Biochemist: A tyrosine in the first helix stands out at this site on CheA, a signal transduction histidine kinase from the Patescibacteria group. Our sequence may cover just one domain of the protein.

The target is: MVKVDLSGYKNLYLQTAKEYLNKLSVSLDELSRDVSNKEALNNLHIASHSLKSQSQVMNYENVVEICLDIENVSSNALQGVIQLNNDAILNIQKEAGKLREMLKQVQHDN

The starting minibinder, 93 residues long, is: MTPKEKVKEIAKKEVKNIYASLSPEKKKLLNKVVDELVEEAKEEGLTKEELYDKGLGFVEIFAGLLSEEQEDVAVQFFLELLERRKEELKKKQ

Modelled complex:
């Protein structure tokens, strides 16, 4: 067997990773309108966790690092350890922008 | 049947349908993932938690957006594929 070629999974990864990034972005938009929206917060957590898991198996550690940050913030907010405010949402939105650029770079790199 | 059990049975049916509808190309890639992960688990001695986390990542790559109920069912389905493949490789010995 030829050594496993991760490039064969790259297009499939990008397809689904963009879906989770979109869900993450929608959740952030909802939180920007109502920072107390627990359903949006839960969806943010799910999307960041899922994108992290996908990116771990592809060894995209820069993507994993940002997803982990978002996952931890959303998890702490769900548990009541922290209280999100609008500044926190803006910061997470900046991190989501970085994720979007990183996925573009993955798509460009062959 | 309780409502929780009904939701789980619906999720099992949905996961089986997702698997059955995978294109031949996606099924070929999934089989490669299963083979590689079986070898990785053997070589590195992956814990059950590590296998679950890797399974989640691959399930989400192949299946796309899943509900919370579908996620666990899908990962368990994937882990069953790993176990079947592991047993197949033992028989080749």
């Amino acid at each position: 067997m030829v050594k496993v070629d991760l490039s064969g999974y790259k297009n499939l990864y990008l397809q689904t990773a963009k879906e989770y990034l979109n869900k993450l972005s929608v959740s952030l938009d909802e939180l920007s309108r109502d920072v107390s929206n627990k359903e949006a917060l839960n969806n943010l957590h799910i999307a960041s966790h899922s994108l992290k898991s996908q990116s771990q198996v592809m060894n995209y550690e820069n993507v994993v690092e940002i997803c982990l940050d978002i996952e931890n913030v959303s998890s702490n907010a769900l548990q009541g350890v922290i209280q999100l405010n609008n500044d926190a949402i803006l910061n997470i939105q900046k991190e989501a922008g970085k994720l979007r650029e990183m996925l573009k770079q993955v798509q460009h790199d062959n | 049947m309780t409502p929780k059990e009904k939701v789980k049975e619906i999720a099992k049916k949905e996961v089986k349908n997702i698997y059955a509808s995978l294109s031949p190309e996606k099924k070929k890639l999934l089989n490669k993932v299963v083979d590689e992960l079986v070898e990785e688990a053997k070589e590195e001695g992956l814990t059950k938690e590590e296998l679950y986390d890797k399974g989640l990542g691959f399930v989400e790559i192949f299946a796309g957006l899943l509900s919370e109920e579908q996620e666990d069912v899908a990962v368990q389905f994937f882990l069953e594929l790993l176990e079947r493949r592991k047993e197949e490789l033992k028989k080749k010995q």

How should I read the comparisons?

Structural biologist: Structures and outcomes alike are computed, so a prediction settles each comparison, with no assay behind it. Each design is made from the baseline, the best sequence so far, and judged against it. Substitutions are always in the binder.

Biochemist: What does I61Q do, in helix 3?

Structural biologist: Predicted binding is weaker. A branched hydrocarbon becomes a polar amide, but neither this design nor the start has a reliable position on the target, so contacts cannot explain the result.

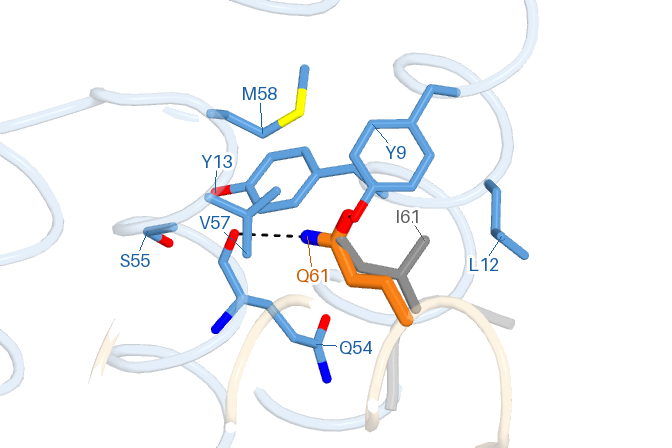
I61Q, with the old side chain in gray, the new one in orange and target residues, including Tyr9, Leu12, Tyr13 and Met58, in blue. Here and below, any dashes link polar atoms that lie close in one sampled model; the discussion ignores those that don't recur across predictions.

Biochemist: And L29Q, in helix 2?

Structural biologist: It also weakens predicted binding. Losing hydrophobic surface may matter, though the binder's placement is still too uncertain to tell.

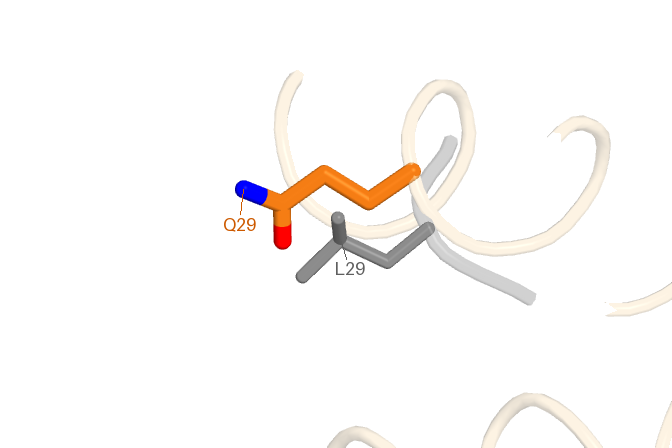
L29Q, with the old binder laid onto the new pose and no target residue near enough to draw.

Biochemist: What about an aromatic ring there, L29F?

Structural biologist: Weaker again in the prediction, with no dependable pose. Both a polar residue and a larger hydrophobic one trail leucine, so hydrophobicity alone seems insufficient here.

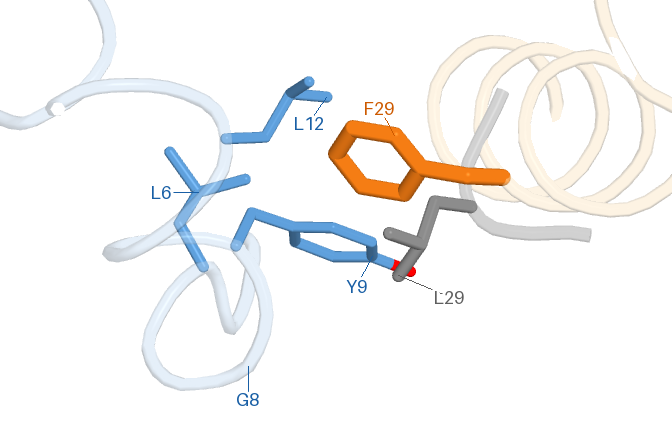
L29F with target Leu6, Gly8, Tyr9 and Leu12.

Biochemist: How do G64S and L65V fare together, in the loop after helix 3?

Structural biologist: The pair is predicted to bind more weakly, so the start remains the baseline. Serine restricts the backbone more than glycine, and valine has less reach than leucine, but their effects can't be separated and there are no trustworthy contacts to consult.

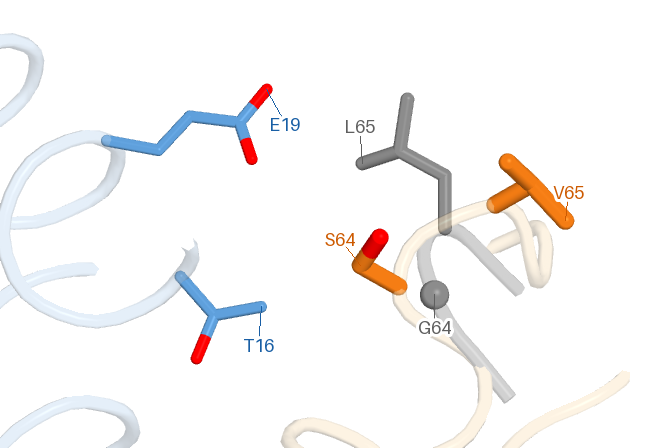
G64S and L65V with target Thr16 and Glu19, the old binder laid onto the new pose.

Biochemist: What happens with F58W, in helix 3?

Structural biologist: Predicted binding is far stronger, and this becomes the baseline. With phenylalanine the binder's placement is unresolved; now it settles, with Trp58 against target Leu6, Tyr9 and Val57. The broader indole ring probably spans this hydrophobic patch better, joining residues that lie far apart in the target's sequence.

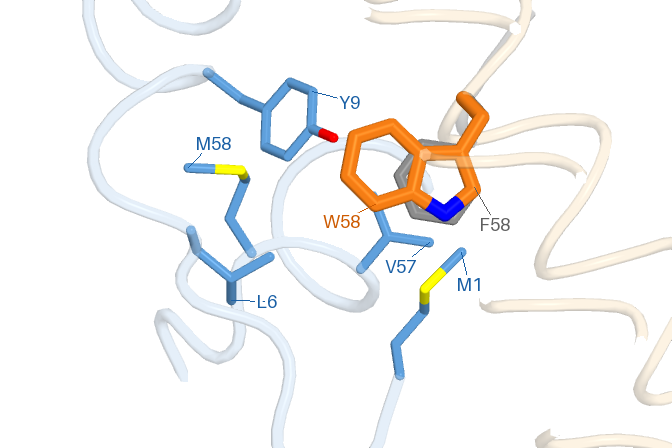
F58W with target Met1, Leu6, Tyr9, Val57 and Met58.

Biochemist: And methionine at that position, W58M?

Structural biologist: That gives far weaker predicted binding. The pose that holds tryptophan against target Leu6, Tyr9 and Val57 is no longer reliable. With flexible methionine and smaller phenylalanine both falling short, I infer that the patch suits a broad, rigid ring.

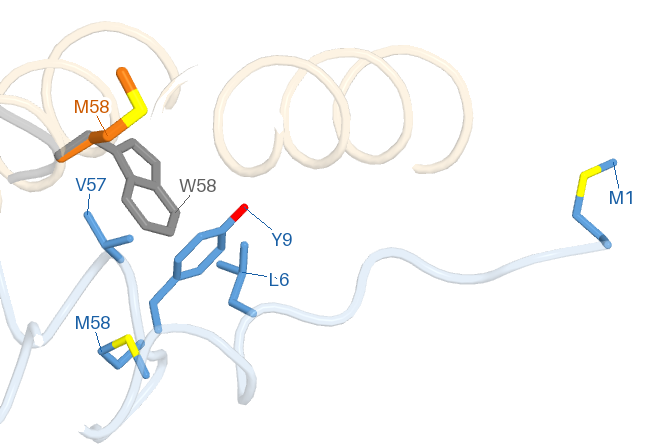
W58M with target Met1, Leu6, Tyr9, Val57 and Met58.

Biochemist: What about L56Y, in the same helix?

Structural biologist: Modelled binding is much weaker. Binder Leu56 rests against target Ser53, whereas the tyrosine design has no well-defined placement. The ring may be too bulky for that spot.

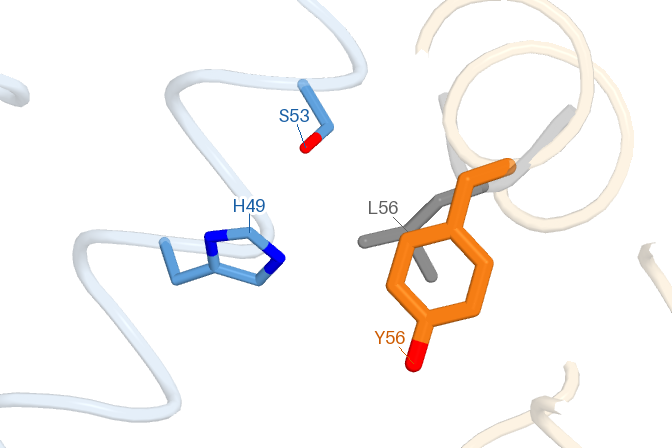
L56Y with target His49 and Ser53.

Biochemist: Suppose helix 3 takes both K54M and F62S.

Structural biologist: Expected binding is far weaker. In the baseline, binder Lys54 lies against target Val57, and binder Phe62 against target Tyr9 and Leu12. Afterward the pose is uncertain. Serine removes an aromatic surface and methionine removes a charge, and either could be responsible.

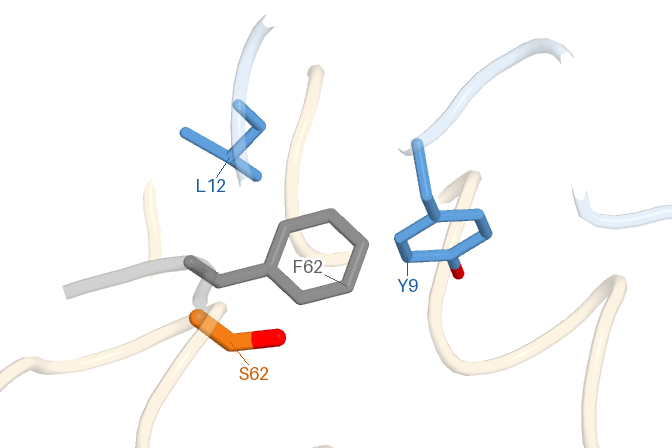
F62S with target Tyr9 and Leu12.

Biochemist: And V33I with E40I, in helix 2?

Structural biologist: This pair also makes predicted binding far weaker. Binder Val33 touches target Tyr9, while binder Glu40 has no consistent partner, and the new design can't be placed reliably. Isoleucine might fit poorly beside the tyrosine, or leave hydrophobic surface exposed at position 40; the design doesn't distinguish these possibilities.

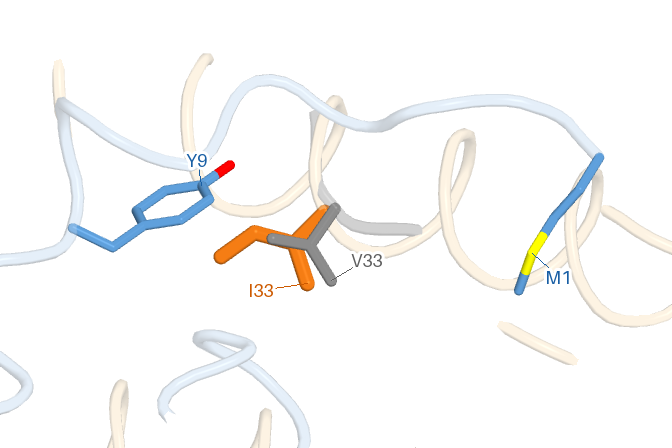
V33I with target Met1 and Tyr9.

Biochemist: What if L56Y is combined with I61W?

Structural biologist: Computed binding is much weaker, and the pose is unresolved. The baseline has Leu56 beside target Ser53, and Ile61 nestled among target Leu12, Tyr13, Gln54 and Met58. Tryptophan could overfill that space, but L56Y is already very costly alone, so I can't assign I61W a share.

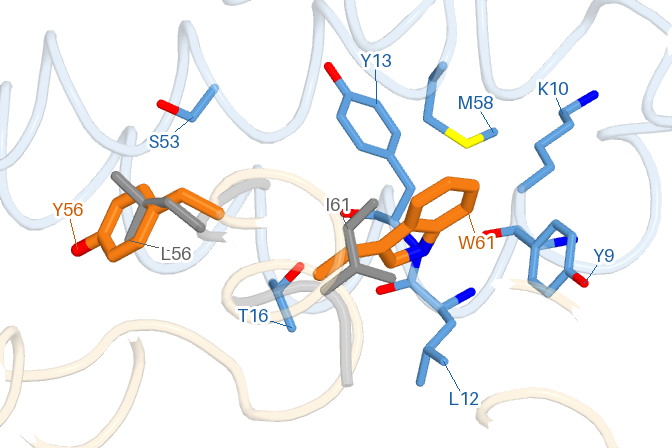
I61W and L56Y, laid onto the earlier design's pose, with target residues including Leu12, Tyr13, Ser53 and Met58.

Biochemist: How does E60A do, also in helix 3?

Structural biologist: It strengthens predicted binding and joins F58W in the baseline. Binder Glu60 lies against target Tyr20, Ser50 and Gln54, hydrogen bonding to the serine. Alanine gives up that bond but keeps those neighbors, and backbone hydrogen bonds now link it to target Thr16 and Tyr20. A small, helix-friendly residue plausibly lets the main chain sit closer.

The interface shifts elsewhere too. Binder Val33 gains a backbone hydrogen bond with target Tyr9, binder Leu65 reaches target Lys23, and binder Glu71 hydrogen bonds to target His49. Meanwhile binder Lys54, Leu56 and Phe62 lose their packing against target Val57, Ser53 and Tyr9, respectively.

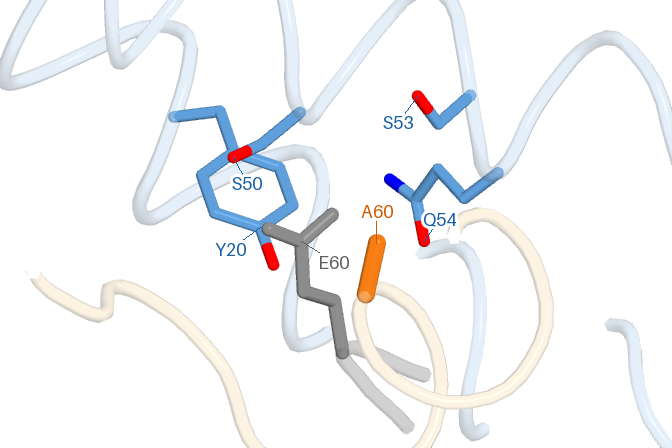
E60A with target Tyr20, Ser50, Ser53 and Gln54.

Biochemist: What about K54G, earlier in that helix?

Structural biologist: Predicted binding becomes far weaker, with no reliable pose. Binder Lys54 only grazes target Val57 in this baseline, so the contacts don't explain such a loss. Glycine may destabilize the helix that carries Trp58, or the lysine's charge may matter.

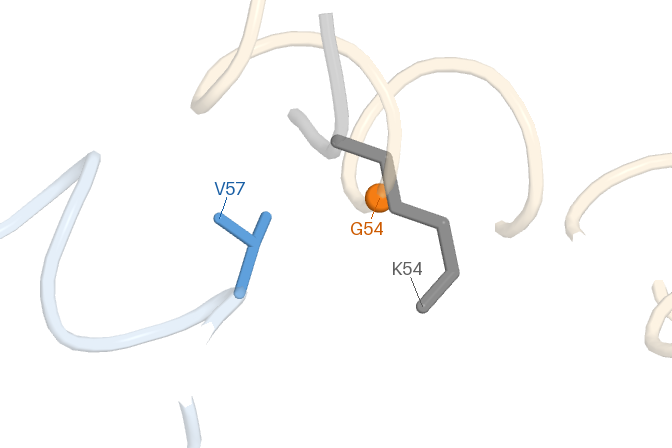
K54G, laid onto the earlier design's pose, with target Val57.

Biochemist: And E71N, over in helix 4?

Structural biologist: The prediction is for much weaker binding. Binder Glu71 hydrogen bonds to target His49, whereas asparagine merely brushes target Ser50. Binder Leu65 also loses its packing against target Glu19, although binder Phe62 regains target Tyr9. The shorter, neutral side chain probably lacks the reach or charge to engage the histidine.

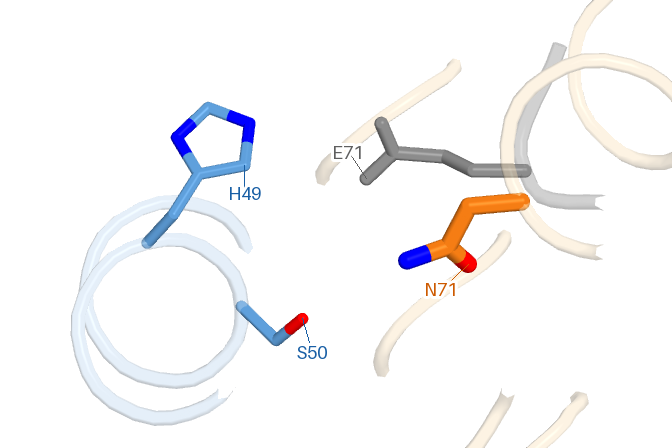
E71N with target His49 and Ser50.

Biochemist: Back in helix 3, what does A60G do?

Structural biologist: Predicted binding is essentially unchanged, so alanine stays. Glycine keeps the backbone hydrogen bond with target Thr16, but loses the one with Tyr20 and the packing against Tyr20, Ser50 and Gln54. The bonds from binder Val33 to target Tyr9 and binder Glu71 to target His49 also go.

In exchange, binder Leu56 meets target His49, binder Phe62 meets target Tyr9, and binder Leu66 forms a backbone hydrogen bond with target Tyr20. These changes seem to cancel, suggesting that smallness matters more at position 60 than the methyl group itself.

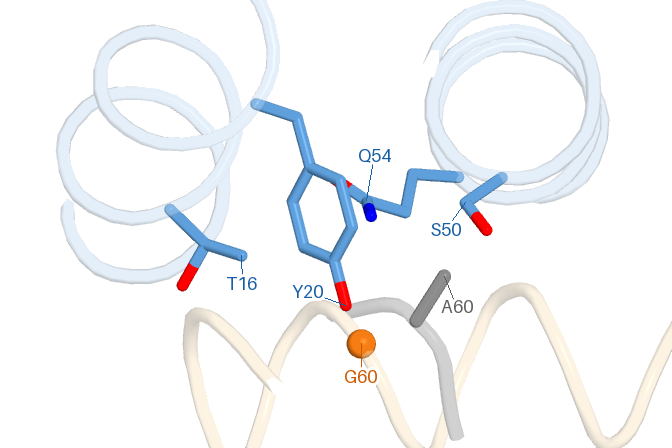
A60G with target Thr16, Tyr20, Ser50 and Gln54.

Biochemist: How about V33L in helix 2 with L56E in helix 3?

Structural biologist: Together they give stronger predicted binding, and both enter the baseline. Leu33 keeps valine's packing and backbone hydrogen bond with target Tyr9, and also reaches target Val4. Nearby, binder Leu37 settles against that valine, binder Glu40 hydrogen bonds to its backbone, and binder Phe62 returns to target Tyr9. Position 56 only skims target His49 and Ser53, whether leucine or glutamate.

Leucine branches farther from the backbone than valine or isoleucine, which may suit both the helix and the approach to the target's N-terminal loop. Glutamate may also suit the interface rim, and neither substitution appears alone, so the credit belongs to the pair.

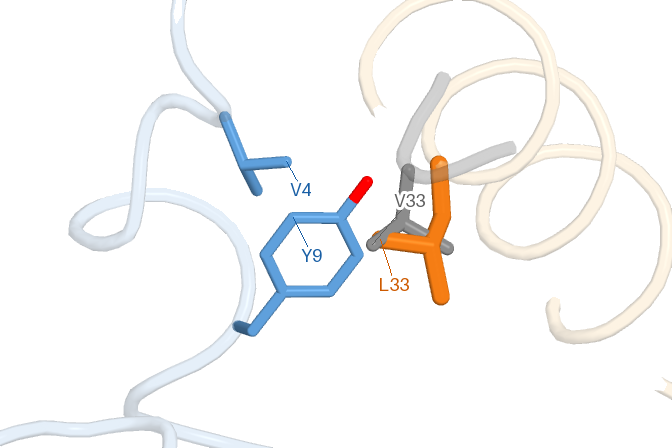
V33L with target Val4 and Tyr9.

Biochemist: What does I61Y do in helix 3?

Structural biologist: It leaves predicted binding far weaker. Binder Ile61 fits among target Leu12, Tyr13, Gln54 and Met58, with a backbone hydrogen bond to Thr16, while the tyrosine design has no dependable pose. Since glutamine also fares worse, albeit in the starting sequence, this pocket appears to prefer a compact, nonpolar side chain.

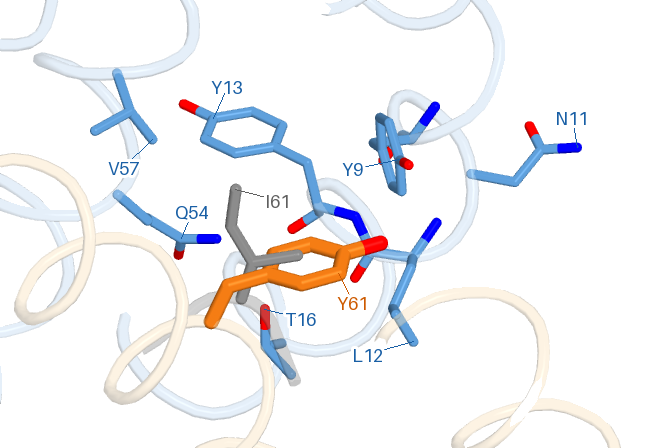
I61Y, laid onto the earlier design's pose, with target residues including Leu12, Tyr13, Thr16 and Gln54.

Biochemist: Which design ranks highest overall?

Structural biologist: The one carrying V33L, L56E, F58W and E60A. Its predicted binding is far stronger than the start's, and its interface is modelled with confidence.

Its sequence is: MTPKEKVKEIAKKEVKNIYASLSPEKKKLLNKLVDELVEEAKEEGLTKEELYDKGEGWVAIFAGLLSEEQEDVAVQFFLELLERRKEELKKKQ

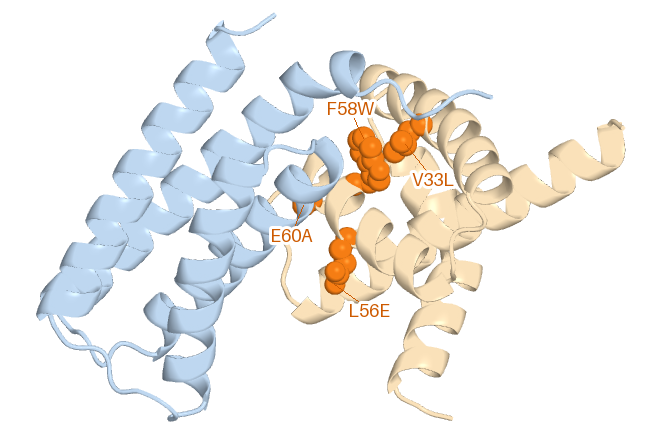
The whole final complex, with the target in pale blue, the binder in pale orange and the side chains that differ from the start as orange spheres.

Biochemist: So what does this target want from a binder?

Structural biologist: The predictions favor hydrophobic packing around target Tyr9, supplied by binder Leu29, Leu33, Trp58 and Phe62, with the clearest case for the broad ring at 58. They favor compact isoleucine at 61, and a small residue at 60, where the binder approaches target Thr16 and Tyr20.

At one end, binder Leu33, Glu36, Leu37 and Glu40 hold the target's loop around Val4 and Asp5 through packing and hydrogen bonds to its backbone. At the other, binder Gly64 and Leu65 meet the target's Glu19, Tyr20 and Lys23 patch, and binder Glu71 reaches target His49. Several of these roles rest on modelled contacts or paired substitutions alone.

The predictions argue against tyrosine at binder position 56 or 61, glutamine at 29 or 61, phenylalanine at 29, a smaller side chain at 58, glycine at 54 and asparagine at 71. They favor matching size to each spot along helix 3: broad at 58, small at 60, and compact and nonpolar at 61.